Engineer: The target is an FAD-binding oxidoreductase from Gammaproteobacteria: MKPLLCMMLMCVLSGYTVADTLKPFTTDGCSSFPDGTVHEKTLWKSCCTAHDVSYWKGGTYQQRLEADNALKACVAKVGKPAVAEVMLAGVRVGGSPLWPTEFRWGYGWSYFRWYGELTVEEQGQVETLKP

The starting design is a 65-residue minibinder: SPFEERRQRNIAEILAIYDKVIEKVSGGLTEELKRAFRNLMKRILENDNADILEKFLEEFKKEYQ

Here is the predicted structure of the unmutated complex.
Amino acid sequence: MKPLLCMMLMCVLSGYTVADTLKPFTTDGCSSFPDGTVHEKTLWKSCCTAHDVSYWKGGTYQQRLEADNALKACVAKVGKPAVAEVMLAGVRVGGSPLWPTEFRWGYGWSYFRWYGELTVEEQGQVETLKP
Amino acid sequence: SPFEERRQRNIAEILAIYDKVIEKVSGGLTEELKRAFRNLMKRILENDNADILEKFLEEFKKEYQ
């Protein structure tokens, strides 16, 4: 029996599949939210990019809250505190892992996941693939 | 259907809370930004089922009421 066929058969017989795999980081700025104003079209885009790194890897509910508050702080710092408040409320709604969106909390992982700390193996994948 | 009616009510309640956030800071927003944020939120919510929306609505109320 060829070694490759034997390895594939052993995986099937054990009932295990490949562990969840982290996709390479991607971002399109604030996703569906505006990246800035008509006159400064990318004014807070970098705030969204930083927020996307946190959302890409996911984690605990507290970590999502911290990431969302960091988005608010970042947007307020560029002088748009009204935008910051609305964006915070927006990501509290739109970023829930309950939504099957490309920008949900934990969007870098292939399988659905709820809130929870990453395993050591998952943290290793984050360190390898983080921007 | 009764399921679709409940779904629409949950969406409307979430949007009402979101609209209050927009109104509170409206002096710092253009009309274009207000419309963009609200329309995006509506699109996100329109593809979810009533049970998921109800669970989320209860959590959202705790944060914004």
């Amino acid at each position: 029996m060829k070694p490759l066929l034997c390895m594939m058969l052993m995986c099937v017989l054990s009932g295990y599949t490949v562990a969840d795999t982290l996709k390479p980081f991607t971002t399109d700025g604030c996703s569906s939210f505006p990246d800035g104003t008509v006159h400064e079209k990318t004014l807070w885009k970098s705030c969204c990019t930083a927020h996307d790194v946190s959302y890409w890897k996911g984690g605990t509910y507290q970590q999502r809250l911290e990431a969302d508050n960091a988005l608010k702080a970042c947007v307020a710092k560029v002088g748009k505190p009204a935008v910051a408040e609305v964006m915070l409320a927006g990501v509290r709604v739109g970023g829930s892992p309950l939504w099957p969106t490309e920008f949900r909390w934990g969007y870098g992982w292939s399988y659905f996941r709820w809130y929870g700390e990453l395993t050591v193996e998952e943290q290793g994948q984050v360190e390898t693939l983080k921007p | 259907s009764p399921f679709e009616e409940r779904r629409q009510r949950n969406i409307a309640e979430i949007l009402a809370i979101y609209d209050k956030v927009i109104e509170k800071v409206s002096g710092g927003l253009t009309e274009e930004l207000k419309r963009a944020f609200r329309n995006l939120m509506k699109r996100i919510l329109e593809n979810d089922n009533a049970d998921i929306l109800e669970k989320f609505l209860e959590e959202f109320k705790k944060e914004y009421q």

Where do they meet?

Analyst: The binder's three helices cover a largely nonpolar helical stretch of the target, Ala82 to Gly94, and loops carrying target Phe33, Pro34 and Trp99. All structures and outcomes here are computed predictions, untested by experiment.

Engineer: Binder Leu33, in helix 2, rests against target Pro34 and Trp44. Would you expect L33M to help engagement?

Analyst: No, it should hinder engagement greatly. No reliable binding arrangement emerges, so contacts cannot explain why such a mild mutation costs so much.

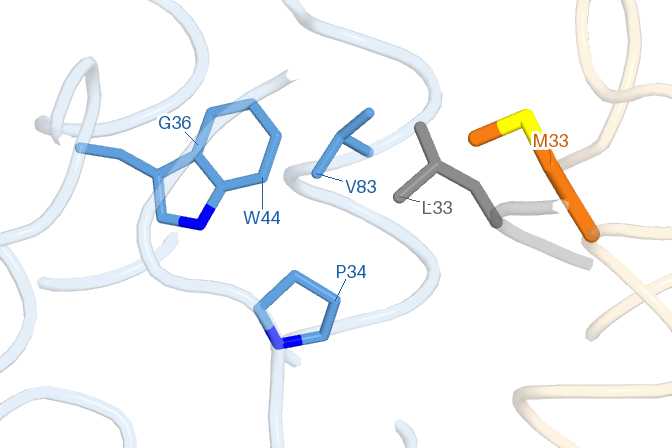
L33M near target Pro34 and Trp44, with the old side chain gray, the new one orange and target residues blue. These views use one predicted model apiece and draw its polar contacts as dashes; the text goes by what most predictions agree on, which may be fewer bonds.

Engineer: Binder Ile14, in helix 1, has no consistent target contact. Evaluate the effect of I14K on affinity.

Analyst: Predicted affinity decreases sharply, and the binder's placement becomes uncertain. A charge here may disturb the binder's own packing or sit badly near the nonpolar site.

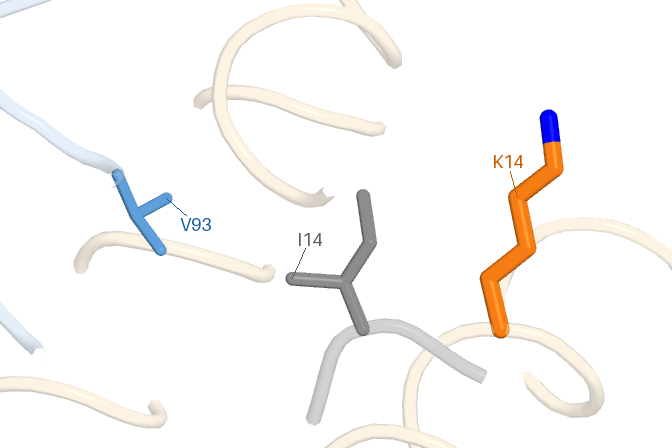
I14K overlaid on the earlier design's pose, near target Val93.

Engineer: Binder Met41, in helix 2, lies on target Gly90 and Val93. Would M41L be an upgrade for binding?

Analyst: No, a large predicted downgrade, with no dependable complex. Branched leucine may fail to reach the shallow surface at target Gly90 as flexible methionine does.

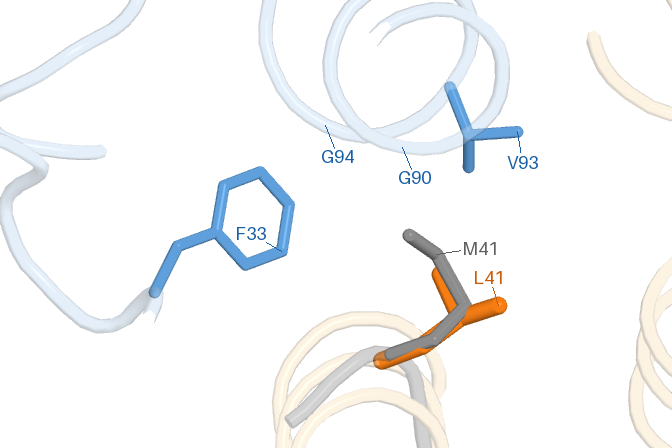
M41L overlaid on the earlier design's pose, near target Phe33, Gly90 and Val93.

Engineer: Binder Tyr18 hydrogen-bonds to the target's Val86 backbone and touches Val86, Ala89 and Gly90. Binder Phe37 contacts target Phe33, Pro34, Val83, Val86 and Met87. Does Y18W/F37L weaken or strengthen the grip?

Analyst: It weakens the modelled grip severely, leaving no trustworthy placement. Enlarging one central ring while removing another may spoil the fit, though this round cannot separate the two.

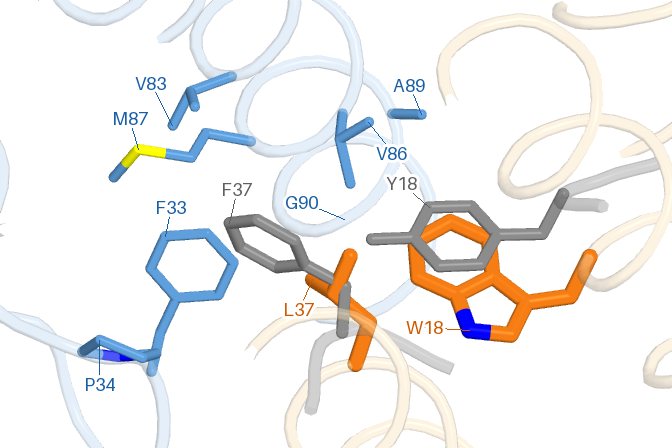
Y18W/F37L among target Phe33, Pro34, Val86 and Ala89.

Engineer: Back to binder Ile14, without a steady partner, and Leu33, on target Pro34 and Trp44. Does I14V/L33K improve affinity?

Analyst: No, computed affinity drops steeply, and the docking is unresolved. Lysine may suit that patch poorly, but valine could share the blame.

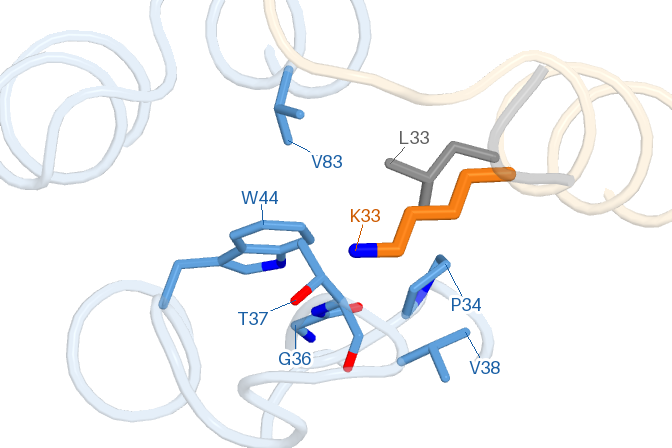
L33K overlaid on the earlier design's pose, near target Pro34 and Trp44.

Engineer: Binder Arg43, in helix 2, grazes target Ser32. Would you expect R43K to help engagement?

Analyst: No, predicted engagement seems unaffected. Lysine keeps the charge but has no lasting target contact, suggesting that the original touch adds little.

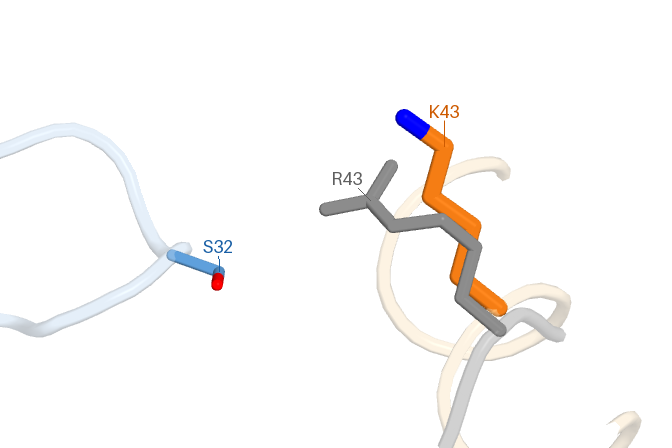
R43K beside target Ser32.

Engineer: Binder Tyr18 and Tyr64 both touch target Ala89, and hydrogen-bond to the target backbone at Val86 and Ala89 respectively. Evaluate Y18D/Y64I.

Analyst: Expected affinity decreases greatly, with no credible arrangement to inspect. Losing both rings and putting a charge against nonpolar surface could each contribute. The starting design remains the best so far.

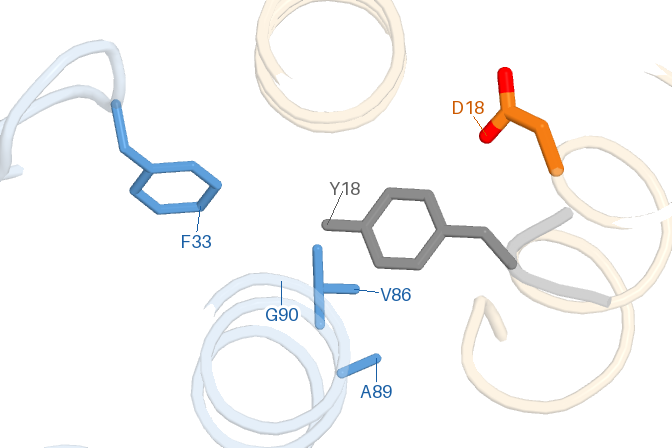
Y18D near target Val86, Ala89 and Gly90.

Engineer: Binder Asp48, in the loop between helices 2 and 3, leans on target Trp99. Suppose someone swaps in D48G. Is that an upgrade?

Analyst: Yes, a large predicted upgrade, and it carries forward. Gly48 only brushes target Trp99, while binder Asn47 gains target Pro100 and binder Leu29 gains target Val86. Binder Tyr18 shifts to target Val93, giving up Val86, Gly90 and its hydrogen bond. Glycine may ease the turn, or spare a carboxylate from shedding water beside the tryptophan.

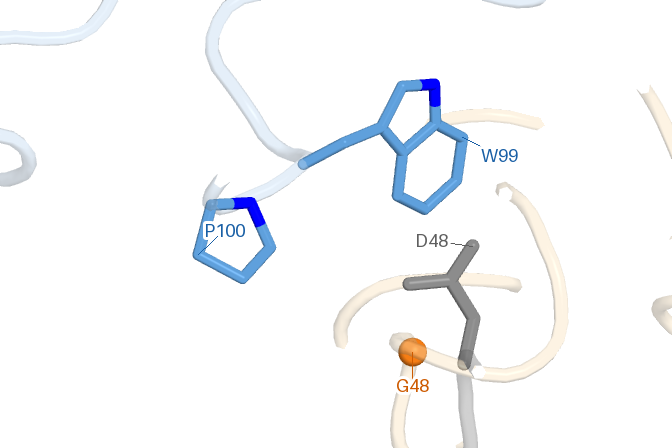
D48G beside target Trp99 and Pro100.

Engineer: In that design, binder Leu40 in helix 2 contacts target Ser32. Does L40G weaken or strengthen the grip?

Analyst: It strengthens the predicted grip, giving the best design so far. Gly40 just skims target Ser32 and Phe33. Binder Tyr18 leaves target Val93 and recovers its earlier contacts and hydrogen bond, while binder Leu29 and Ile52 lose target Val86 and Leu98 respectively. Glycine usually destabilizes helices, so perhaps the room it leaves for the target loop outweighs that cost.

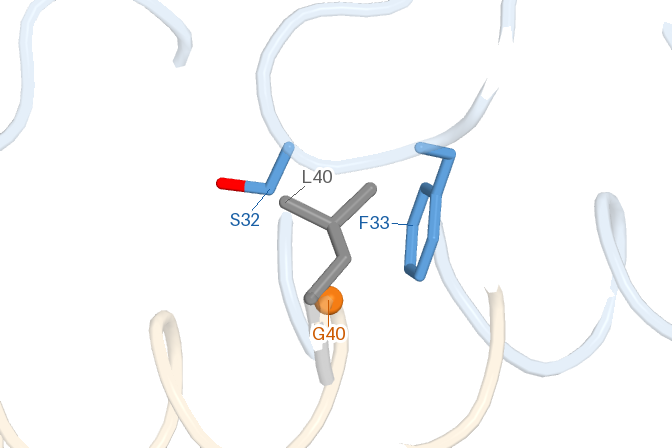
L40G near target Ser32 and Phe33, with the old binder overlaid on the new pose.

Engineer: Binder Asn47, ending helix 2, touches target Trp99 and Pro100. Binder Phe56, in helix 3, meets target Ser96, Leu98 and Trp99. Does N47K/F56I improve affinity?

Analyst: Yes, modelled affinity improves, and both mutations are kept. Lys47 lies along target Trp99 and Thr101, and Ile56 against target Val93 and Trp99. Binder Ile14, Met41 and Ile52 gain target Val93, Phe33 and Trp99 respectively. The pair may fit more snugly around the tryptophan, but neither can be credited alone.

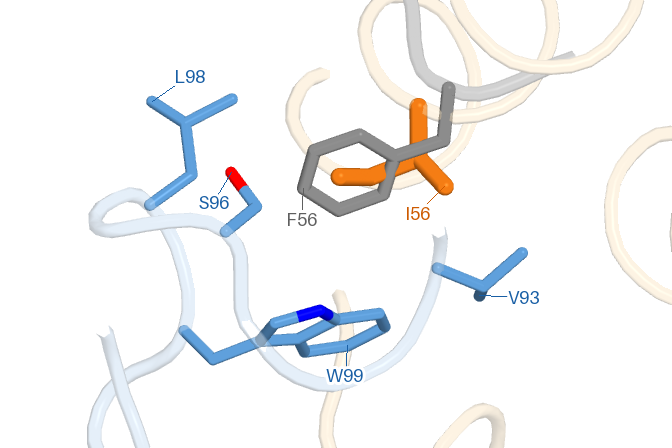
F56I among target Val93, Ser96, Leu98 and Trp99.

Engineer: Binder Val25, in helix 1, touches target Ala82 and Glu85, and binder Leu33 still meets target Pro34 and Trp44. Evaluate V25N/L33E.

Analyst: There is no discernible effect on predicted affinity, so neither is kept. Asn25 retains valine's partners, while Glu33 trades leucine's packing for a salt bridge with target Lys80. Binder Phe37 picks up target Trp44. These gains may offset the lost packing.

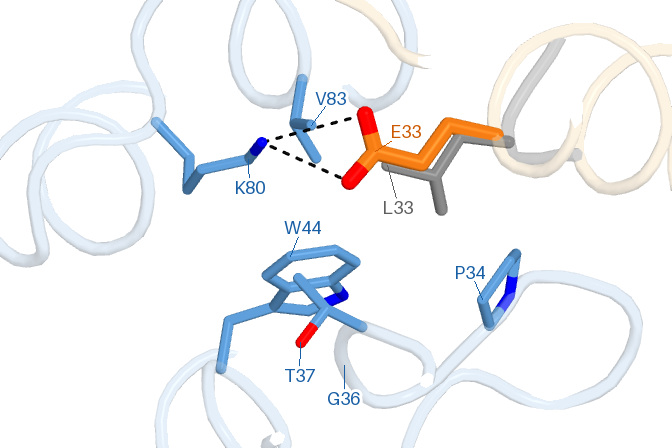
L33E near target Pro34, Trp44 and Lys80.

Engineer: Binder Phe37 sits between target Phe33 and Pro34 and the target helix. Binder Arg43 now hydrogen-bonds to the backbone of target Ser32. Would F37L/R43F be an upgrade?

Analyst: No, more of a wash in the predictions. Leu37 reaches only target Pro34 and Val86, and binder Tyr18 loses its hydrogen bond. Target Ser32 gains packing from Phe43 and a hydrogen bond from the binder's Gly40 backbone, which may compensate.

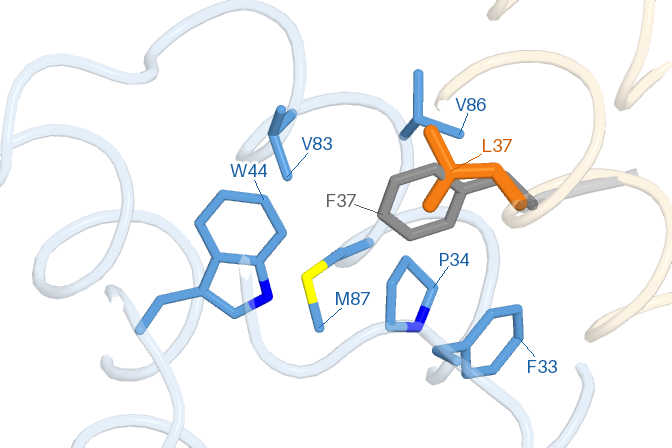
F37L among target Phe33, Pro34, Val86 and Met87.

Engineer: Take binder Arg43 alone, with that bond to target Ser32. Does R43H weaken or strengthen the grip?

Analyst: Neither, the computed grip is essentially unchanged. Histidine makes no persistent target contact, so the bond appears dispensable, perhaps because water can replace it.

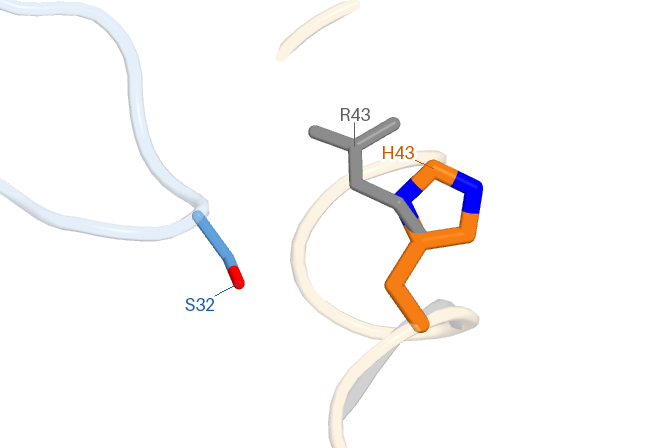
R43H beside target Ser32.

Engineer: Binder Ile56 contacts target Val93 and Trp99. Does I56T improve affinity?

Analyst: No, predicted affinity is steady. Threonine keeps both partners, although binder Ile44 and Lys47 lose target Gly94 and Thr101 respectively. Its similar branching probably preserves enough of isoleucine's shape.

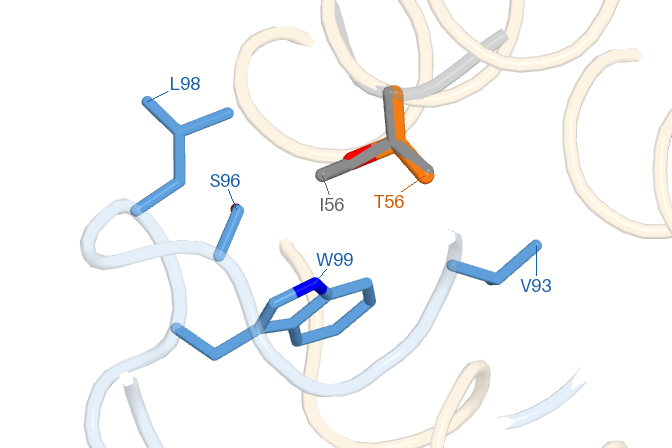
I56T near target Val93 and Trp99.

Engineer: Binder Ile17, in helix 1, has no regular target partner. Would you expect I17L to help engagement?

Analyst: No, modelled engagement seems unaffected. Leucine also stays clear of the target and presumably serves the helix about as well.

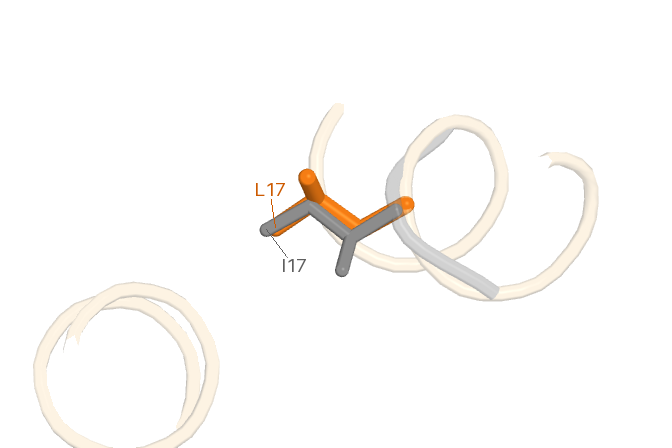
I17L, with no target residue close enough to draw.

Engineer: Binder Gly28, in the first loop, grazes target Ala82, and binder Ile52, in helix 3, rests on target Trp99. Evaluate G28E/I52A.

Analyst: Computed affinity shows no discernible change. Glu28 settles against target Ala82, while Ala52 leaves target Trp99 and only brushes Leu98. Binder Ile56 spreads onto target Ser96 and Leu98, possibly making up for the shortened side chain.

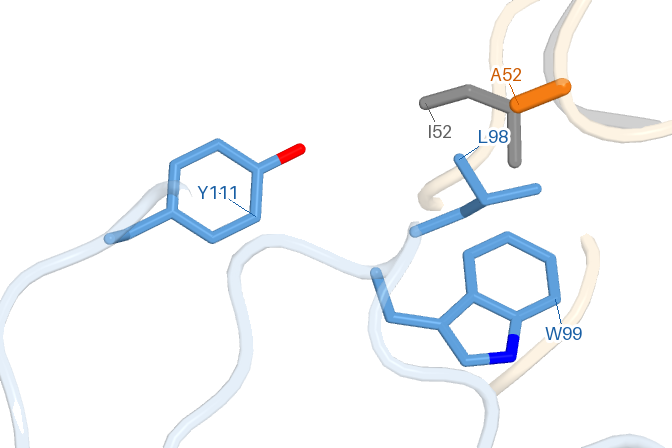
I52A near target Leu98, Trp99 and Tyr111.

Engineer: Binder Met41 touches target Phe33, Gly90 and Val93, and binder Ile56 touches target Val93 and Trp99. Would M41T/I56Y be an upgrade?

Analyst: No, a predicted downgrade. Thr41 scarcely reaches methionine's partners, while Tyr56 keeps isoleucine's and adds target Ser96. Binder Tyr18, Ile44 and Leu45 lose target Gly90, Gly94 and Trp99 respectively. A gap at position 41 would fit the M41L result, but the bulky tyrosine may also contribute.

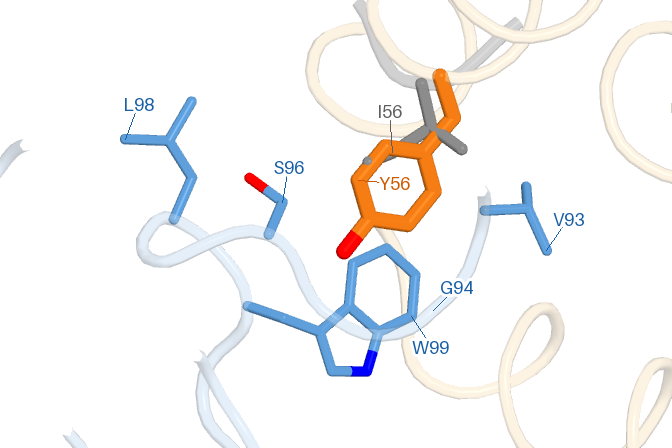
I56Y among target Val93, Ser96 and Trp99.

Engineer: Binder Tyr18 lies over target Val86, Ala89 and Gly90, with its hydrogen bond to the backbone. Does Y18F weaken or strengthen the grip?

Analyst: Neither, the expected grip holds. Phenylalanine lacks the bond but contacts target Phe33, Val86 and Ala89, which suggests that the ring matters more than the hydroxyl.

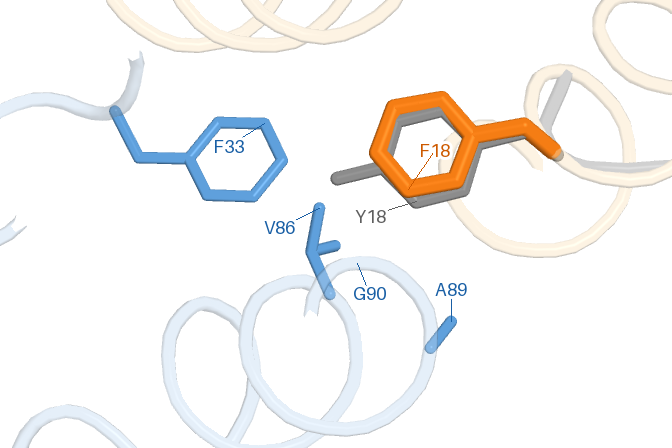
Y18F among target Phe33, Val86, Ala89 and Gly90.

Engineer: Binder Gly28 skims target Ala82, and binder Lys55, in helix 3, lies against target Leu98. Does G28F/K55R improve affinity?

Analyst: No, modelled affinity is steady. Phe28 meets target Ala82 more fully and Arg55 keeps target Leu98, while binder Val21 and Val25 lose target Val86 and Glu85 respectively. The gains and losses may cancel.

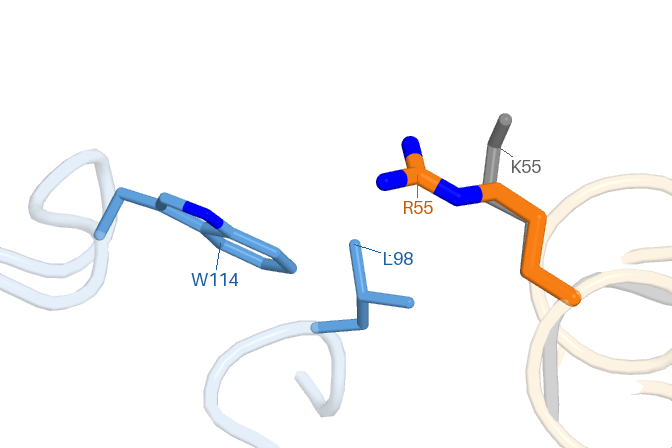
K55R near target Leu98 and Trp114.

Engineer: Which design ranks best overall?

Analyst: The one carrying L40G/N47K/D48G/F56I, which ranks far above the start and has a confidently predicted interface: SPFEERRQRNIAEILAIYDKVIEKVSGGLTEELKRAFRNGMKRILEKGNADILEKILEEFKKEYQ

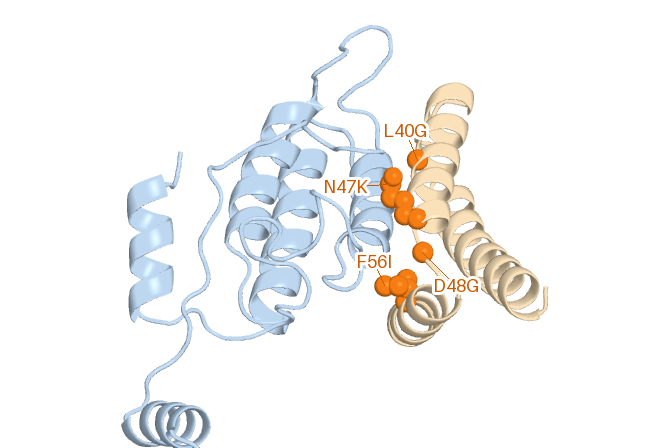
The final complex, with the target pale blue, the binder pale orange and side chains that differ from the start as orange spheres.

Engineer: What does this target want from a binder?

Analyst: The predictions favor a nonpolar core of binder Tyr18, Phe37, Met41 and Ile44 over the target helix and its neighboring Phe33. Position 18 accepts tyrosine or phenylalanine, and 41 does best with methionine among the residues tried. Binder Glu63 adds a salt bridge to target Arg92 and a hydrogen bond to target Tyr61, though no mutation tests it or Ile44.

They also favor glycine at binder positions 40 and 48, facing the target's loops, and Lys47 paired with a compact branched residue at 56 around target Trp99. Binder positions 17, 28, 43, 52 and 55 tolerate the changes tried, without predicted gain.

They argue against leucine at binder position 41, lysine at 14, and the pairs Y18W/F37L, Y18D/Y64I and M41T/I56Y. Position 33 calls for care: variants with methionine or lysine fare badly in the starting design, while one with glutamate holds level in the improved design, so tolerance may depend on both the side chain and the rest of the interface.